Substitutions in a minibinder against a ParB/Sulfiredoxin domain

The surface this binder covers spans helices, strands and loops of a ParB/Sulfiredoxin domain-containing protein from Erysipelotrichales, and it mixes hydrophobic, polar and charged side chains. The binder is a helical miniprotein of 94 residues.

Target sequence: MKIEAAALSEIQFKECAYPKTLKDSLKRIGLNFPIHVRKLRDGYQCVDGAKRLSAIQQILKEDPAFHKFQSIRILVVETARTAPPYHLHNHH

Starting binder sequence: SLRQYILGRLNYAANLLPSIIQILLDSGQVKSEAEKQYVADLIELYKSKLRYKLRKATSVEELEKVKKDVSELFDIMQEGSIDIHEKIEEKLKQ

Predicted structure:
């Protein structure tokens, strides 16, 4: 099991609401636990950590140069069994 | 498997508990050894409840609910706010 790094743009996730205190913690101390992801052909899909990613997205929107999240710690937990990304696989 | 993934996360959380408590101390969120121990005990109790729910789960839907509860626990631990004990206490009532 290996912790890696990825840019936010490489990680597909569903945006969701998060408490302001989570965003404040991420700014203050950084990401304590890696985001769990599934490896895709081109990038990653978030398995766990969508709230943390949503908060990080807002942090980078407010300050694109914010040093703690120029790369994001990830853990690849399995290869994807979900449908491939639409634009990478032409089903028809 | 989904069950094994969830079980691994619960075991990982147990290993991280000392580090989580130290982060709370360093941030000033917990100011005494009694408060540290209380938070540690609540987290351990909630982890035990989730482990029980995992053992009793018999469907993918039930496993996904336990997975979500475990995900939320990690978000609460990352957040590390002054009210972490209230958040865990509320989870224990459900």
């Amino acid at each position: 099991m290996k912790i890696e790094a990825a840019a936010l743009s490489e990680i597909q996730f569903k945006e969701c609401a998060y408490p302001k205190t989570l965003k404040d913690s991420l700014k203050r101390i950084g990401l304590n636990f890696p985001i769990h992801v599934r490896k895709l052909r081109d990038g990653y899909q978030c398995v766990d950590g969508a709230k943390r990613l949503s908060a990080i997205q807002q942090i980078l929107k407010e300050d694109p140069a914010f040093h703690k999240f120029q790369s994001i710690r990830i853990l690849v937990v399995e290869t994807a069994r979900t449908a491939p990304p639409y634009h990478l696989h032409n089903h028809h | 498997s989904l069950r094994q993934y969830i079980l691994g996360r619960l075991n990982y959380a147990a290993n991280l508990l000392p580090s989580i408590i130290q982060i709370l101390l360093d941030s000033g969120q917990v100011k005494s050894e009694a408060e540290k121990q209380y938070v540690a005990d609540l987290i351990e109790l909630y982890k035990s409840k989730l482990r029980y729910k995992l053992r009793k789960a018999t469907s993918v839907e039930e496993l996904e609910k336990v997975k979500k509860d475990v995900s939320e626990l990690f978000d609460i631990m990352q957040e590390g706010s002054i009210d972490i004990h209230e958040k865990i206490e509320e989870k224990l009532k459900q």

Each round makes one substitution in the parent sequence, meaning the best design so far, and is judged against it. All structures and outcomes here are computed, so each verdict comes from a prediction and not from an experiment.

Q: What does I82S do in the loop after the binder's third helix?

A: Predicted binding is improved, and S82 enters the parent sequence. Neither isoleucine nor serine keeps a lasting contact with the target, so the interface does not explain the gain.

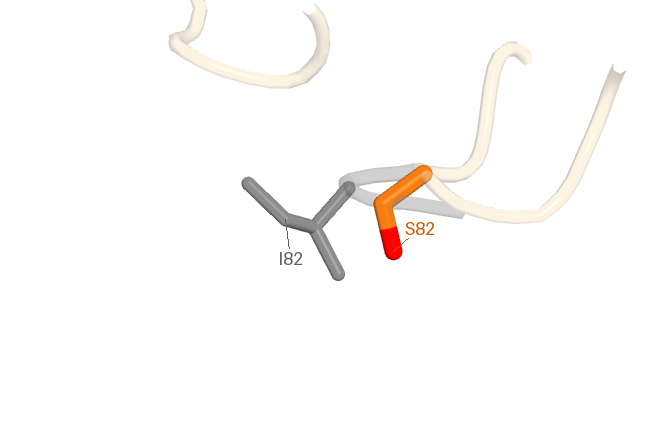
I82S, with the old side chain gray and the new one orange; target residues, blue in close-ups, are too distant to appear. The close-ups each come from a single predicted structure, whose polar contacts are dashed; some don't hold up in repeat predictions, and the text doesn't count them.

Q: How does Y5T, in the binder's first helix, fare?

A: The calculation strongly disfavors it, and Y5 stays. The tyrosine hydrogen-bonds to target H36 and rests against H36 and Y86. With threonine, the binder cannot be placed reliably. Threonine keeps a hydroxyl but probably lacks the reach and flat surface of the ring.

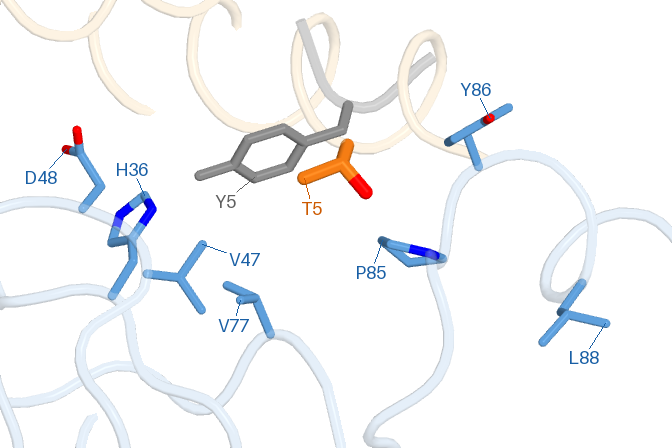
Y5T among target residues including H36, V77 and Y86.

Q: What follows from D75E in the third helix?

A: Predicted affinity is far lower, so the parent sequence keeps D75. The aspartate lies against target K51 and forms a salt bridge with R52, whereas the glutamate variant has no dependable binding position. The charge is the same, suggesting that this parent accommodates the extra length poorly.

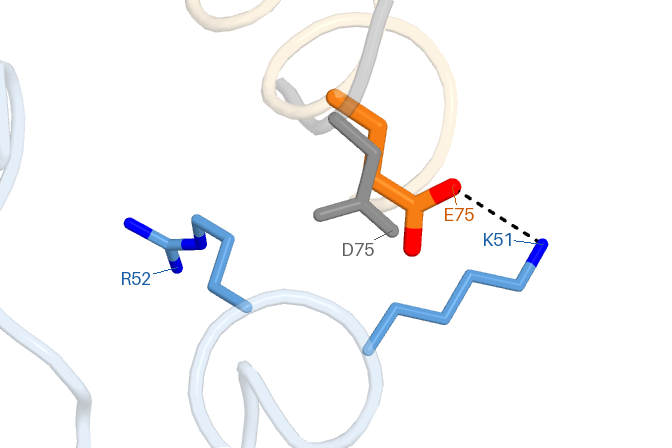
D75E beside target K51 and R52.

Q: And F74E, in the same helix?

A: This is favored by the calculation and carried forward. Glutamate touches target F33 as phenylalanine did, despite sitting near the target's negative D48. The binder shifts, bringing its Y12 against target M1, I3 and F33 and separating its R9 from the like-charged target R52, while binder Q78 loses packing with F33 and R52. The benefit may come from this repositioning more than from the glutamate's own contacts.

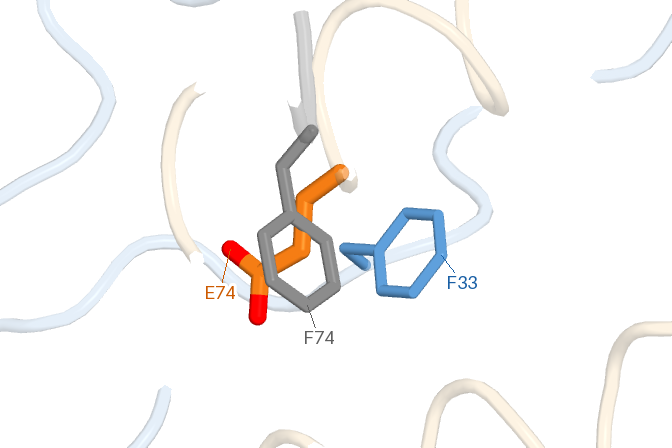
F74E beside target F33.

Q: What happens with R9E in the first helix?

A: Predicted binding is sharply reduced, and R9 remains. Arginine lies against target H36 and makes a salt bridge with D48. Glutamate still touches H36 and even hydrogen-bonds to it, but cannot pair with an acid. The missing bridge probably matters, as may the loss of packing by binder A13 and I20 on target F33.

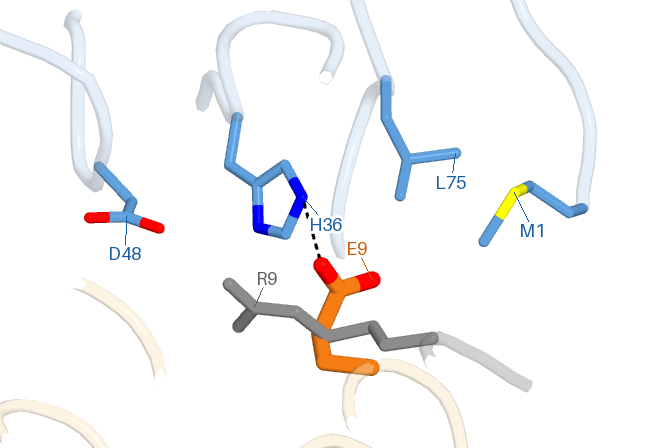
R9E with target M1, H36, D48 and L75.

Q: What is the effect of Q78F in the third helix?

A: Predicted affinity is much lower, so Q78 is retained. Glutamine nestles against target L22 and N32 and hydrogen-bonds to S25 and the backbone of G30 and N32. Phenylalanine yields no trustworthy model of the complex, plausibly because a bulky ring cannot replace the amide's hydrogen bonds.

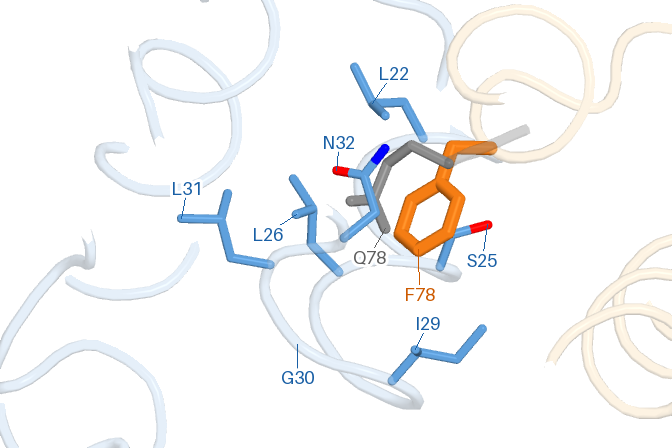
Q78F among target residues including L22, S25, G30 and N32.

Q: What about E90K, in the fourth helix?

A: Predicted binding is essentially unchanged, and the parent sequence keeps E90. Neither side chain steadily engages the target, which may be why reversing the charge matters so little.

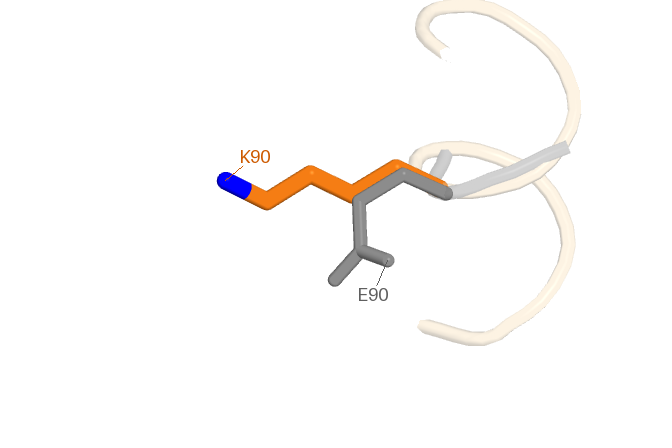
E90K, with no target residue near enough to draw.

Q: How does E79N in the third helix compare?

A: It is heavily disfavored by the calculation and is dropped. Glutamate touches and hydrogen-bonds to target T21, while the shorter, neutral asparagine only grazes T21, L22 and S25. The backbone of binder G80 gains a hydrogen bond to target R28, but binder S71 and D75 lose their links to target D48 and R52. E79 may therefore help seat the whole helix.

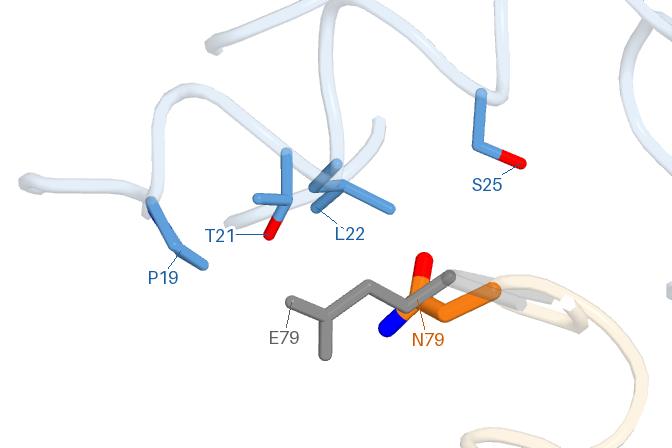
E79N with target P19, T21, L22 and S25.

Q: What does S71D do, earlier in that helix?

A: Predicted affinity is lower, and S71 stays. Serine hydrogen-bonds to target D48, whereas aspartate meets target H91 in a shifted complex. Binder R9 also loses its salt bridge to D48. Repulsion between the two acids is a likely cause.

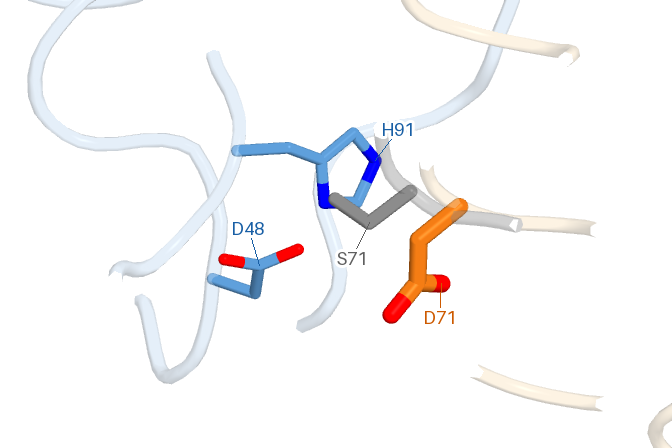
S71D with target D48 and H91.

Q: And S71K at the same position?

A: Predicted binding is greatly reduced, so serine is kept again. Lysine trades the hydrogen bond for a salt bridge to target D48, but brings positive charge close to target R52. Binder D75 loses its bridge to R52, and binder Q78 loses its side-chain hydrogen bond to target S25. A small neutral residue seems to suit a spot near both charges.

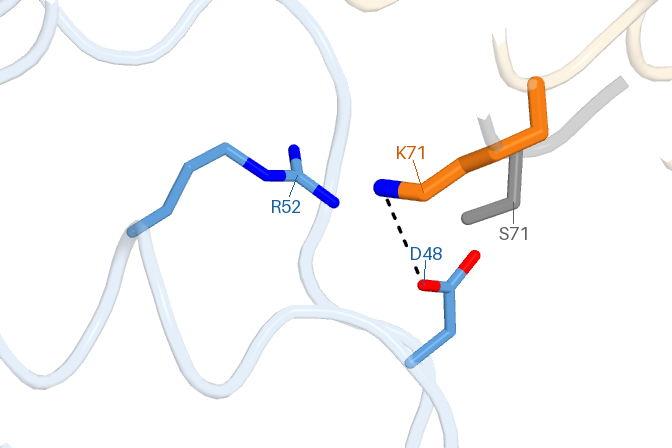
S71K with target D48 and R52.

Q: How does R9F fare in the first helix?

A: The calculation disfavors it, leaving the parent sequence as it was. Phenylalanine contacts target F33, H36 and L75, but the salt bridge to D48 is gone. The binder shifts, and its Y12 lets go of target F33 and R73. Added hydrophobic contact apparently does not repay these losses.

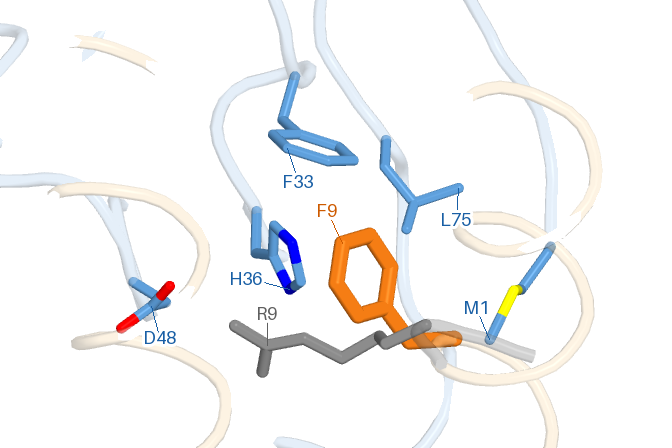
R9F with target M1, F33, H36, D48 and L75.

Q: What comes of I23N, farther along the first helix?

A: Predicted affinity is higher, and N23 joins the parent sequence. Both side chains merely brush target I29. Elsewhere, binder Y12 gains a hydrogen bond to the backbone of target N32, and binder S27 settles against target R28, so the benefit may be indirect.

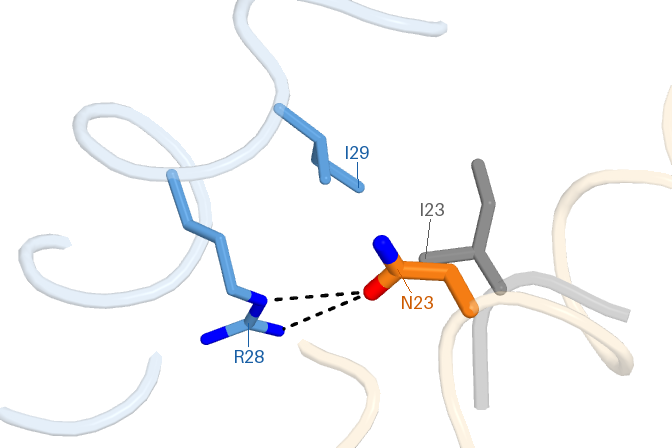
I23N near target R28 and I29.

Q: What does R9E do now that the parent sequence carries N23?

A: Once more, predicted binding is far weaker, and R9 is kept. Glutamate maintains contact with target H36 but puts a like charge beside D48 in place of the salt bridge. Binder K67 pairs with D48 instead, evidently without making up the difference.

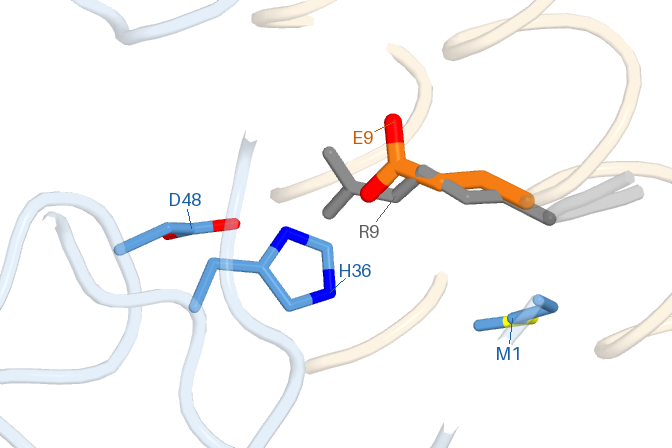
R9E with target M1, H36 and D48.

Q: And R9F in this same background?

A: It is strongly disfavored by the calculation and is not adopted. The ring touches target H36 but offers D48 no partner, and binder Y5 loses its packing against H36. Binder E74 gains a salt bridge to target R52, which does not appear to compensate.

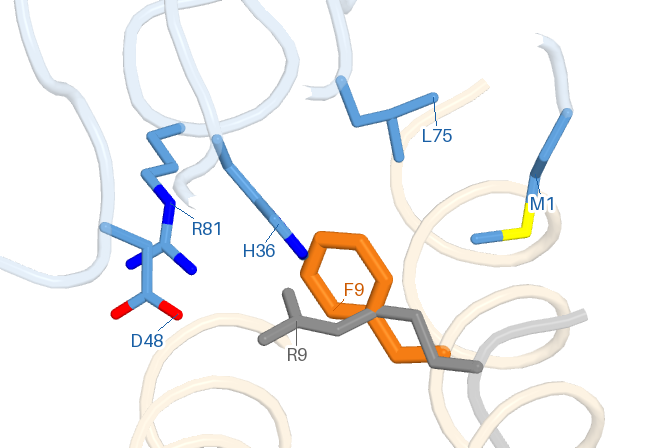
R9F among target residues including H36, D48 and L75.

Q: What happens with E79M in the third helix?

A: Predicted affinity falls steeply, so E79 remains. Methionine preserves contact with target L22 but gives up both the packing and the hydrogen bond at T21. As with asparagine, binder D75 loses its bridge to target R52. Length alone or polarity alone seems insufficient here.

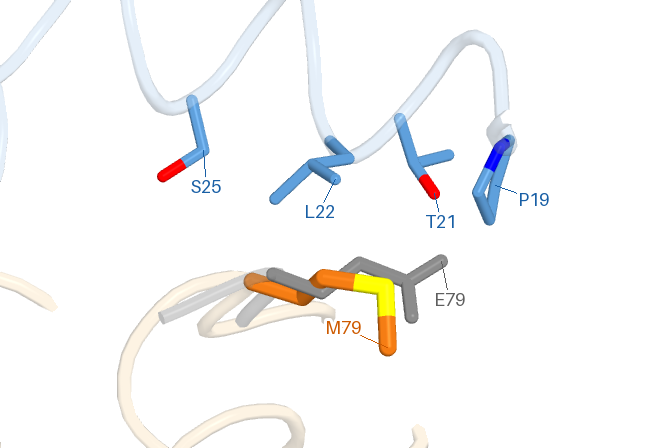
E79M with target P19, T21, L22 and S25.

Q: How does D75E fare in a parent sequence that now includes E74 and N23?

A: Predicted binding is about the same, and D75 stays. Glutamate forms a salt bridge with target K51 instead of R52 and approaches the negative D48. Exchanging partners may explain the even result. The same substitution was very costly earlier, so its effect appears to depend on the rest of the binder.

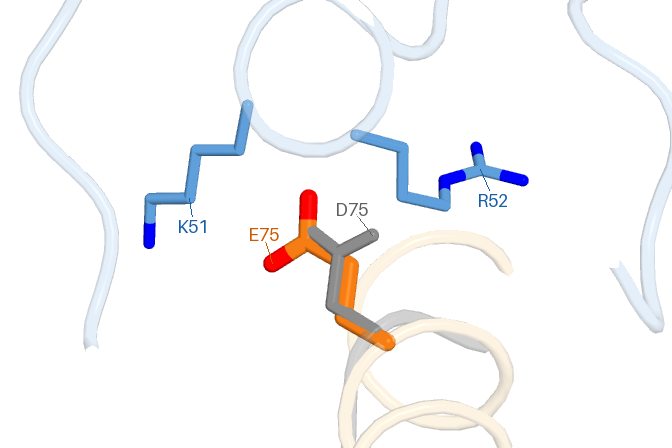
D75E beside target K51 and R52.

The best design overall combines I82S, F74E and I23N, and its predicted binding is far better than that of the starting sequence.

Final binder sequence: SLRQYILGRLNYAANLLPSIIQNLLDSGQVKSEAEKQYVADLIELYKSKLRYKLRKATSVEELEKVKKDVSELEDIMQEGSSDIHEKIEEKLKQ

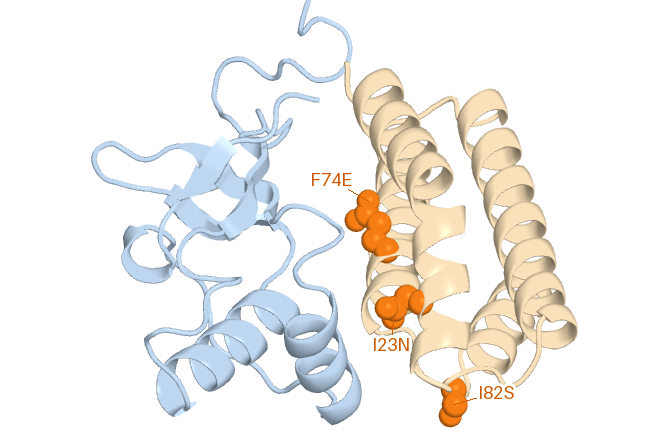
The whole final complex, with the target pale blue, the binder pale orange and side chains that differ from the start as orange spheres.

What the predictions favor against this target is a hydrophobic patch accompanied by well-matched polar contacts. Binder Y12, A13, L16, I20 and M77 gather around target F33, although none of them was varied. On the first helix, the calculation prefers tyrosine at position 5 against target H36 and arginine at 9 to pair with target D48. On the third, it prefers a small neutral serine at 71 for target D48, an acid at 75 for target R52 or K51, glutamine at 78 for target S25 and the neighboring loop backbone, and glutamate at 79 for target T21. Aspartate is the safer acid at 75.

Polar residues are favored over the original hydrophobic ones at binder positions 23, 74 and 82, possibly for indirect reasons. The predictions argue against shrinking Y5, removing the positive charge at 9, putting either charge at 71, or giving up the hydrogen bonds at 78 and 79, even when the replacement makes a new contact of its own.